# Side-chain replacements in a minibinder against a Vibrionaceae GNAT family N-acetyltransferase

Target, a GNAT family N-acetyltransferase: MILSSKRLSRDSDFLEFAKHYQSISGNTSNIEQLKSRTCVRAFYDSKGQMCAGYTVNCDHPLVYVADLPQHMEKHPLQYATDNIVEGGGLWVEQELSDFERGFVFIHASWEAYRMKKRYFMAGARNPKVAERQKYIYPKILFEGPTEKFDYVCMLYCRREYILCQIGLFVLRYWITQPIKKWLSNLKTATT

Starting binder: MTRQDLVLLMFEAHDTGSDADFERFVAAYRAASPEDRAWLREILAGFARKLFPNFPDLPLARELKREVLSDPAALARYRRFR

Here is the predicted structure of the unmutated complex.
């Protein structure tokens, strides 16, 4: 099944996005913050229901960079923010297939790549999510508590590494995960 | 060349460890305005505990370290951060 996508522009769509994002991530995001992002994109199933979404931002002020501690020495990239695209607001409903999840993640990665910024940044507020993201984005800008959050991990990579990320998402969601499920079914059938 | 371009040259030279990249960074720094050089000296000073040990063994590197530590604003920042 192929999801349809839409770049959001209406307040009602931003509100719906925020509700889904909060329900899945536990993170709050108001519609004014979403409207300030360069791109907020949602995906819809065959019934027209919003089932996934992401944000990509290179407009200032940068949202996740602005949440970093102000009293600490800044990472050098915090002085070069015109060269940064932030990925965030990513959520996916549990019912989506591996192919549908892969489509959303590849679409998000490609949209970030097309911003033509030298660096991509992603953040996590959950240590388990951060550990998975460190596998994908090898460089750490910041990790630790902030004034607003008990834990934040901000990761980055060069623009050219985004193409490697797309390759990893293809491998994981369109090849490896389906093969693992197929092999698991073979084990059940033979035993 | 923008201030952000200077910071990226510095950061990328540190990341690669290449003498050629460092020489390009220093050349860009020397060509920058006095205001942009002063601004960058404070950033270098703030990050110096991590940066200075990884500078290449070149006369340029020793000169740049001395220049940073000779700027009173940068020196104050150097003493404040570890």
């Amino acid at each position: 099944m192929i999801l349809s996508s839409k770049r959001l522009s209406r307040d009602s769509d931003f509100l719906e996005f925020a509700k889904h994002y909060q329900s899945i991530s536990g993170n709050t995001s108001n519609i004014e913050q979403l409207k300030s992002r360069t791109c907020v994109r949602a995906f819809y199933d065959s019934k027209g229901q919003m089932c996934a979404g992401y944000t990509v931002n290179c407009d200032h002020p940068l949202v996740y960079v602005a949440d970093l501690p102000q009293h600490m020495e800044k990472h050098p990239l915090q002085y070069a923010t015109d060269n940064i695209v932030e990925g965030g607001g990513l959520w996916v409903e549990q019912e989506l297939s591996d192919f549908e999840r892969g489509f959303v993640f590849i679409h998000a990665s490609w949209e970030a790549y097309r911003m033509k910024k030298r660096y991509f940044m992603a953040g996590a507020r959950n240590p388990k999510v951060a550990e998975r993201q460190k596998y994908i984005y090898p460089k750490i800008l910041f990790e630790g508590p902030t004034e607003k959050f008990d834990y934040v991990c901000m990761l980055y990579c060069r623009r050219e590494y985004i193409l490697c990320q797309i390759g990893l998402f293809v491998l994981r969601y369109w090849i490896t995960q389906p093969i693992k499920k197929w092999l698991s079914n073979l084990k059940t059938a033979t035993t | 060349m923008t201030r952000q371009d200077l910071v990226l040259l510095m950061f990328e030279a540190h990341d690669t460890g290449s003498d050629a990249d460092f020489e390009r960074f220093v050349a860009a720094y020397r060509a920058a305005s006095p205001e942009d050089r002063a601004w960058l000296r404070e950033i270098l000073a703030g990050f110096a505990r991590k940066l200075f040990p990884n500078f290449p063994d070149l006369p340029l590197a020793r000169e740049l370290k001395r220049e940073v530590l000779s700027d009173p604003a940068a020196l104050a920042r150097y003493r404040r951060f570890r």

All structures and binding effects came from computational prediction, and none was measured.

## Leucine in place of Gln4, tyrosine in place of Ile43

Gln4, in binder helix 1, lay against target Tyr79, Ala80 and Asp82, hydrogen-bonding to the backbone of Thr81 and Asp82 and the side chains of Asp82 and Asn83. Ile43, in binder helix 3, touched target Tyr79. With both replaced, predicted affinity decreased sharply, and the starting design was kept. No reliable binding arrangement emerged. Leucine cannot form glutamine's hydrogen bonds and tyrosine needs more room than isoleucine, so either could have been responsible.

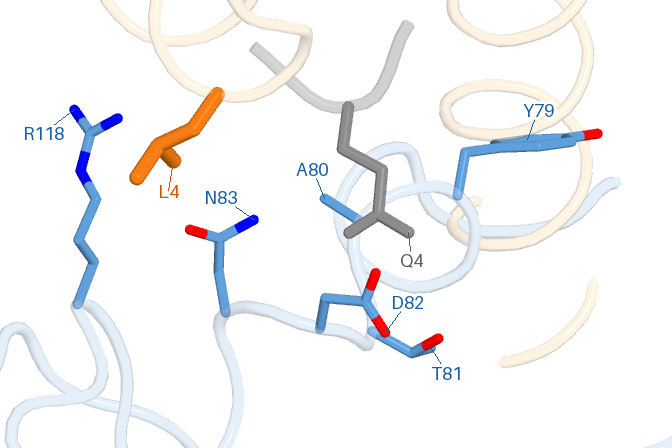
Leucine (orange) in place of binder Gln4 (gray), overlaid on the earlier pose, with target Tyr79 to Asn83 and Arg118 in blue. Each close-up shows one of several predicted models, with close polar atoms joined by dashes; some don't hold up in repeat predictions, and the text doesn't count them.

## Glutamate in place of Asp15

Asp15, in binder helix 1, formed a salt bridge with target Lys139. The glutamate variant was predicted to bind better and became the best design so far. The salt bridge persisted, and the extra methylene probably let the carboxylate reach this target loop more comfortably.

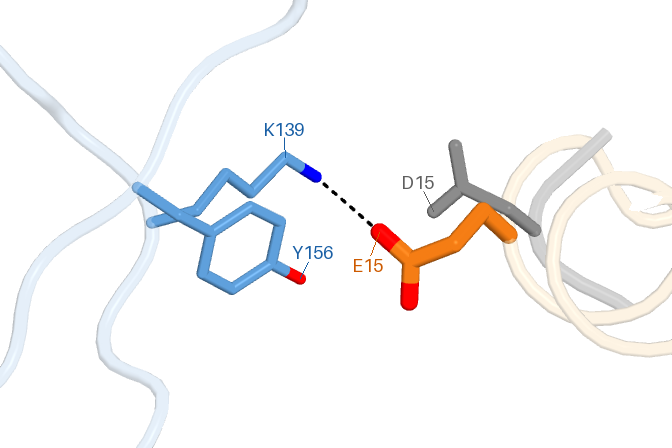
Glutamate in place of binder Asp15, with target Lys139 and Tyr156.

## Alanine in place of Pro59, tyrosine in place of Phe81

Pro59, in binder helix 4, had no persistent target contact, while Phe81, in the binder's terminal loop, rested against target Glu73. The predicted effect was strongly negative, and the pair was discarded. The variant could not be placed reliably on the target. Losing proline's backbone constraint may have altered the fold, but the replacements were not tested separately.

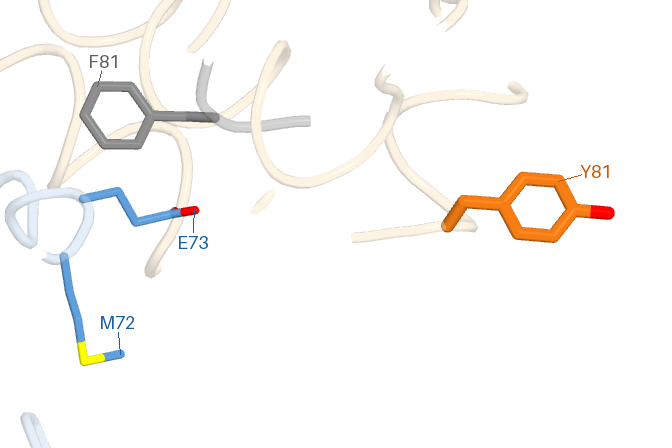
Tyrosine in place of binder Phe81, overlaid on the earlier pose, with target Met72 and Glu73.

## Glutamate in place of Gln4, aspartate in place of Glu15, tyrosine in place of Phe47

Binder Gln4 hydrogen-bonded to the target's Thr81–Asn83 loop, and binder Glu15 paired with target Lys139. Phe47, in binder helix 3, touched target Glu73, His75 and Pro76. This variant was predicted to bind much worse than the best design so far.

Glu4 lost the backbone hydrogen bonds and brought a negative charge near target Asp82. Asp15 still paired with target Lys139, while Tyr47 no longer touched target Glu73. Hydrogen bonds from binder Glu12 and Arg77 to target Tyr119 and Tyr79, respectively, also disappeared. Charge repulsion and lost hydrogen bonds plausibly both contributed.

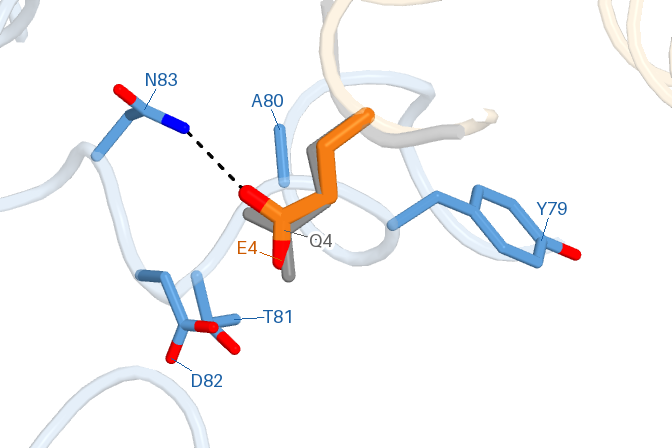
Glutamate in place of binder Gln4, with target Tyr79 to Asn83.

## Glutamate in place of Gln4, alanine in place of Arg77, glutamine in place of Phe81

Besides the loop-binding Gln4, this variant replaced Arg77 in binder helix 5, which hydrogen-bonded to target Tyr79, and binder Phe81, which touched target Glu73. Predicted affinity decreased, and the variant was dropped. Here Glu4 kept hydrogen bonds to the loop backbone, though it again sat near the like-charged target Asp82. Neither Ala77 nor Gln81 engaged the target consistently, so the cost could have come from any of the three positions.

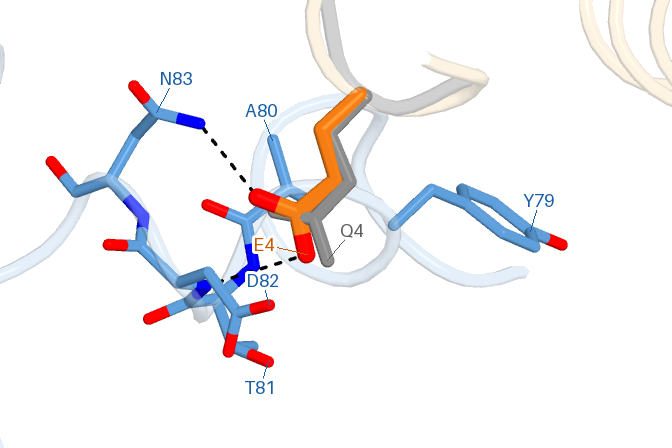
Glutamate in place of binder Gln4, beside target Tyr79, Ala80, Thr81, Asp82 and Asn83.

## Glutamine in place of Lys50

Lys50, in binder helix 3, made no lasting contact with the target. Glutamine there had a negative predicted effect and was not kept. Gln50 settled against target Pro76, while binder Val7 and Met10 lost contact with that proline. Val7 gained contact with target Ala80, and binder Phe47 with target Tyr79. Exchanging hydrophobic cover of the proline for a polar neighbour was probably a poor trade.

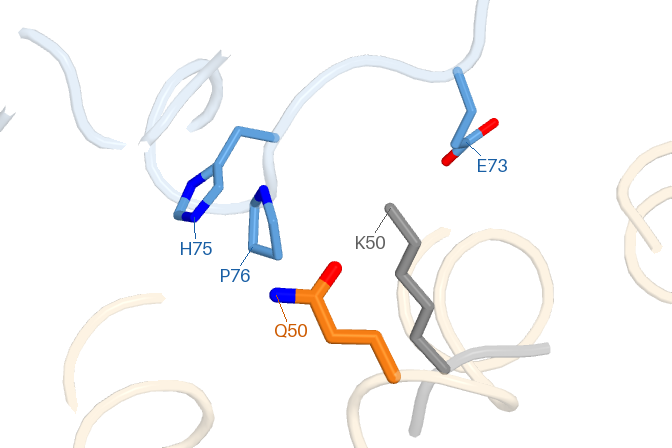
Glutamine in place of binder Lys50, with target Glu73, His75 and Pro76.

## Aspartate in place of Gln4, alanine in place of Leu8

Binder Gln4 held the target's Thr81–Asn83 loop, and Leu8, one helical turn along, nestled among target Ala80, Asn83, Arg118 and Tyr119. Replacing both caused a large decrease in predicted affinity, leaving the best design so far unchanged. No dependable complex was obtained. Aspartate may have been too short and too acidic for a site beside target Asp82, and alanine may have left a cavity.

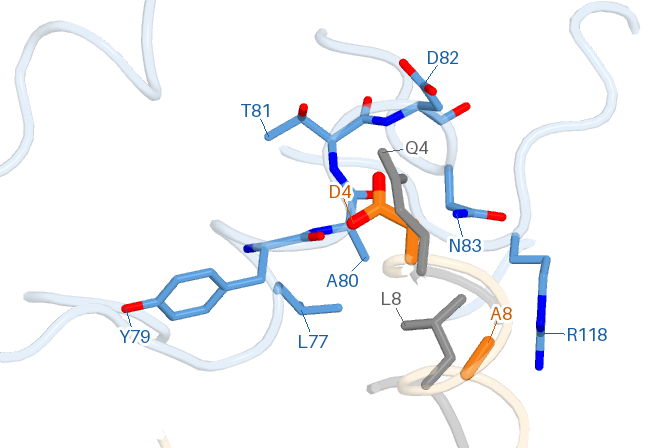
Aspartate and alanine in place of binder Gln4 and Leu8, overlaid on the earlier pose, with target Leu77, Tyr79 to Asn83 and Arg118.

## Alanine in place of Glu35, glycine in place of Ala45, tyrosine in place of Phe81

Glu35 and Ala45, in binder helix 3, had no regular target partners, whereas binder Phe81 touched target Glu73. Predicted affinity increased, and all three replacements were carried forward alongside Glu15. Tyr81 still touched target Glu73, and Ala35 and Gly45 gained no partners, so these contacts did not explain the gain. Tyrosine was evidently tolerable here, which cast suspicion on alanine in place of Pro59 in the earlier pair.

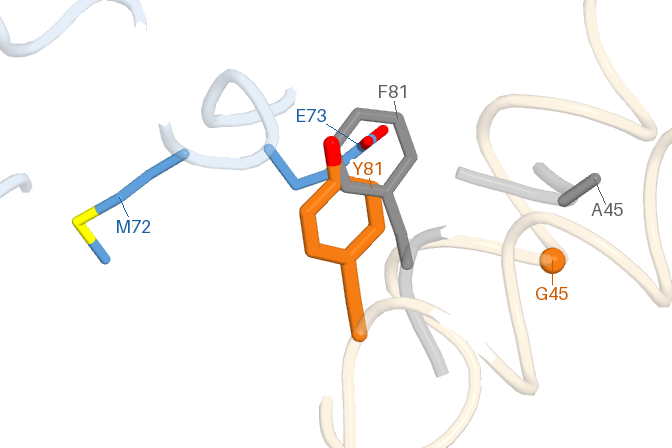
Tyrosine and glycine in place of binder Phe81 and Ala45, with target Met72 and Glu73.

## Asparagine in place of Arg77

In the best design so far, binder Arg77 formed a salt bridge with target Glu73 as well as its hydrogen bond to target Tyr79. With asparagine, the design was predicted to bind worse, so arginine stayed. Asn77 made no sustained target contact, presumably because it lacked both the reach and the positive charge.

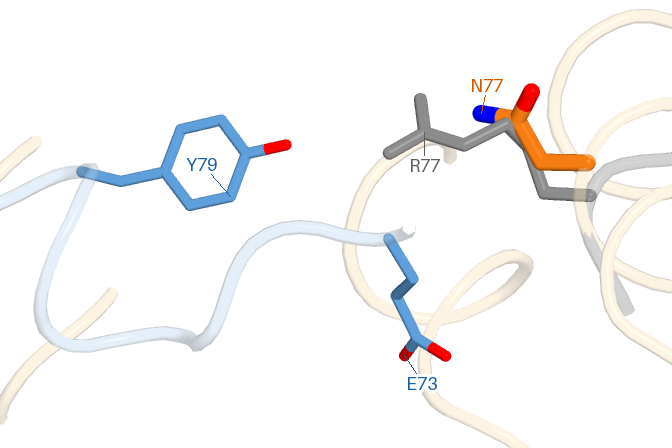
Asparagine in place of binder Arg77, with target Glu73 and Tyr79.

## Glycine in place of Phe11, valine in place of Glu12, lysine in place of Arg77

In binder helix 1, Phe11 contacted target His75, Pro76, Leu77, Tyr119 and Tyr156, while Glu12 paired with target Arg118 and hydrogen-bonded to Tyr119. Binder Arg77 linked target Glu73 and Tyr79. Predicted affinity decreased steeply, and the variant was rejected. Its position on the target was uncertain. Losing the central aromatic ring and the neighbouring acid was a likely cause, although no replacement was isolated.

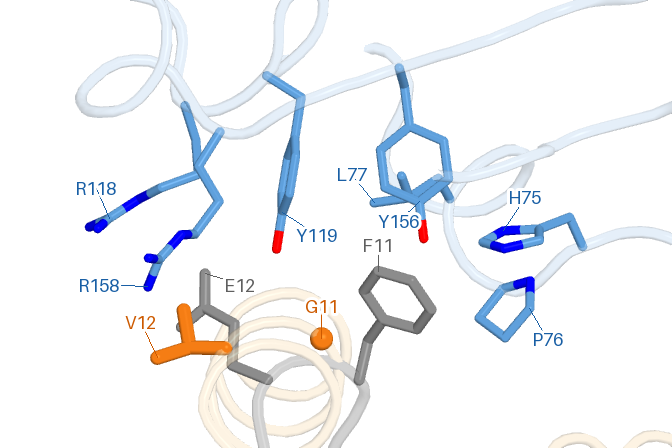
Glycine and valine in place of binder Phe11 and Glu12, with target His75 to Leu77, Arg118, Tyr119, Tyr156 and Arg158.

## Asparagine in place of Gly46

Gly46, in binder helix 3, only grazed target Glu73. The asparagine variant was predicted to bind far worse, and glycine was retained. Asn46 merely brushed target Glu73 and Tyr79, but contacts shifted around it. Binder Val7 and Met10 left target Pro76, and binder Arg77 lost its hydrogen bond to target Tyr79. Binder Val7, Phe47 and Lys50 newly touched target Ala80, Tyr79 and Pro76, respectively. The added side chain probably nudged the binder out of its close fit.

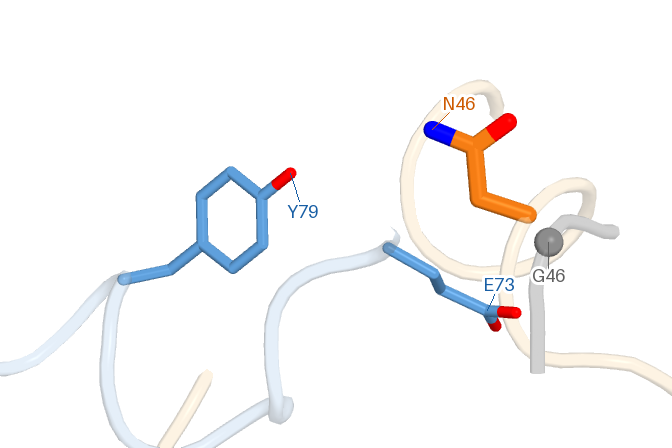
Asparagine in place of binder Gly46, with target Glu73 and Tyr79.

## Serine in place of Leu8, tyrosine in place of Arg77

Binder Leu8 sat among target Ala80, Asn83, Arg118 and Tyr119, and binder Arg77 engaged target Glu73 and Tyr79. Their replacement had a large negative predicted effect and was not adopted. No well-defined complex resulted. Small, polar serine probably could not fill leucine's space, and tyrosine could not supply arginine's salt bridge.

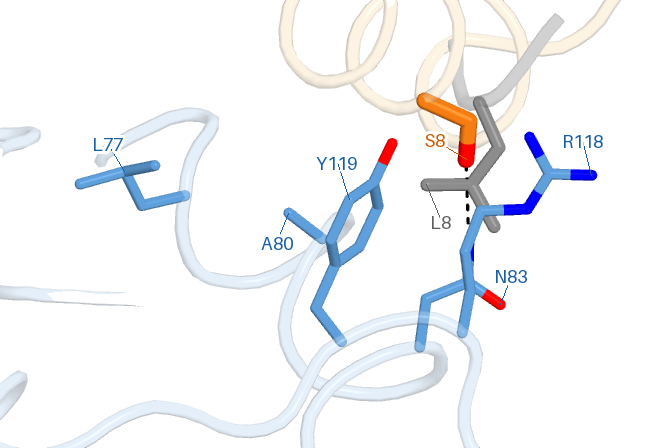
Serine in place of binder Leu8, overlaid on the earlier pose, with target Leu77, Ala80, Asn83, Arg118 and Tyr119.

## Aspartate in place of Glu15

Binder Glu15 by now hydrogen-bonded to target Tyr156 as well as pairing with Lys139. Restoring aspartate greatly decreased predicted affinity, so glutamate remained. Asp15 kept the salt bridge but not the hydrogen bond, and binder Glu12 lost its bond to target Tyr119. Because the charge was unchanged, side-chain length appeared to be decisive.

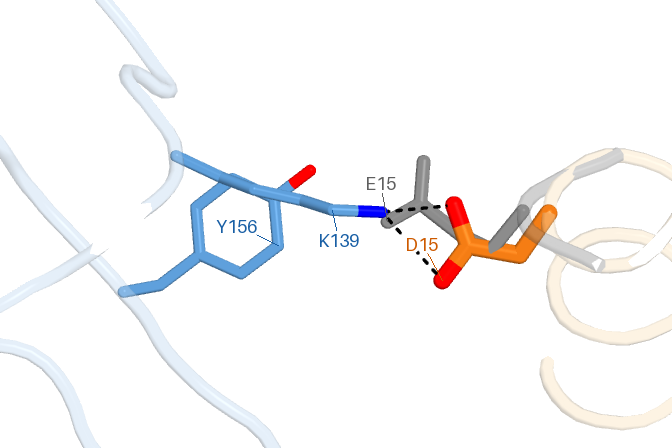
Aspartate in place of binder Glu15, with target Lys139 and Tyr156.

## Tyrosine in place of Gln4

The amide of binder Gln4 bonded to both backbone and side chains in the target's Thr81–Asn83 loop. With tyrosine as the only replacement, the design was predicted to bind much worse and was set aside. No trustworthy placement was found. The bulky ring probably could neither fit against the loop nor reproduce those bonds.

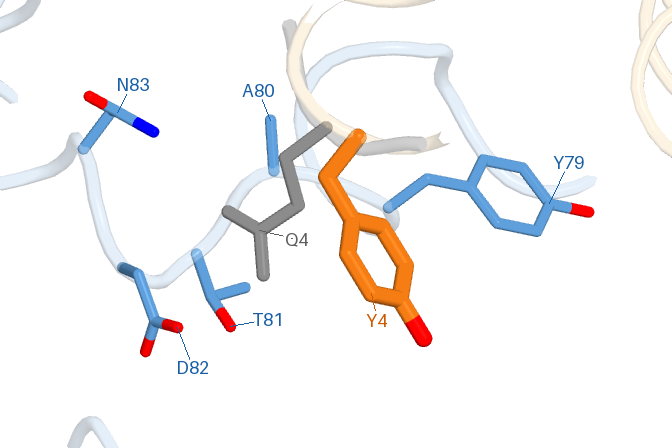
Tyrosine in place of binder Gln4, overlaid on the earlier pose, with target Tyr79 to Asn83.

## Tyrosine in place of both Leu8 and Arg77

Binder Leu8 lay between the target's Ala80–Asn83 stretch and its Arg118 and Tyr119, while binder Arg77 reached target Glu73 and Tyr79. The predicted effect was heavily negative, and neither tyrosine was kept. The binding mode was unresolved. A ring may have crowded position 8, but losing Arg77 had already proved costly alone, so the contributions remained uncertain.

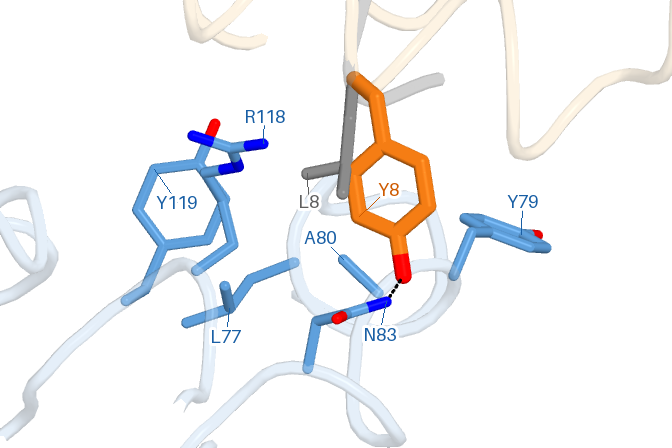
Tyrosine in place of binder Leu8, overlaid on the earlier pose, with target Leu77, Tyr79, Ala80, Asn83, Arg118 and Tyr119.

## Phenylalanine in place of Leu51, methionine in place of Lys65

Neither Leu51, in binder helix 3, nor Lys65, in binder helix 4, consistently touched the target. Predicted affinity increased, and both replacements were kept. The new residues also stayed off the interface, and binder Phe47 lost contact with target Glu73, Lys74 and His75. The contacts did not account for the gain, though altered packing within the binder was one possibility.

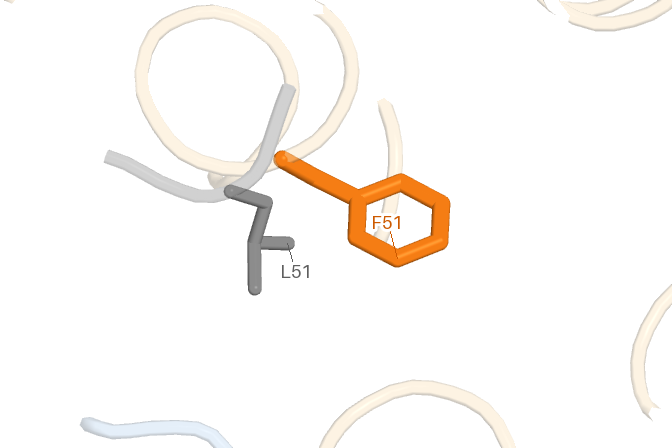
Phenylalanine in place of binder Leu51, with no target residue near enough to draw.

## The resulting design and what the predictions favored

The best design overall carried Glu15, Ala35, Gly45, Phe51, Met65 and Tyr81. It was predicted to bind far better than the starting design, with a confidently modelled interface.

Its sequence: MTRQDLVLLMFEAHETGSDADFERFVAAYRAASPADRAWLREILGGFARKFFPNFPDLPLARELMREVLSDPAALARYRRYR

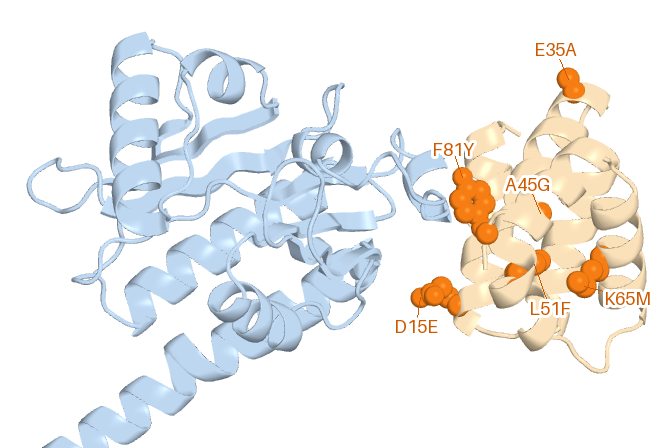
The whole final complex, with the target pale blue, the binder pale orange and side chains that differ from the start as orange spheres.

Binder helix 1 carried most of the interface. The predictions favored a neutral amide, Gln4, at the target's Thr81–Asn83 loop, a medium-sized hydrophobic Leu8 beside it, and Val7, Met10 and aromatic Phe11 around target Pro76. Long acidic side chains suited the basic patch, with binder Glu12 facing target Arg118 and Arg158, and binder Glu15 reaching target Lys139 and Tyr156.

Elsewhere, binder Trp39 and Ile43 covered target Tyr79, and binder Phe47 touched target Pro76. A long, positive Arg77 was favored opposite target Glu73 and Tyr79, while the binder's aromatic Tyr81 rested on target Met72 and Glu73.

Single replacements argued against tyrosine at binder position 4, aspartate at 15, asparagine at 46 or 77, and glutamine at 50. The evidence against acids or leucine at 4, and against replacing Leu8, Phe11, Glu12 or Pro59, came only from combined replacements and was less certain. Even at positions with little target contact, the predictions disfavored replacements that drew helix 1 away from target Pro76.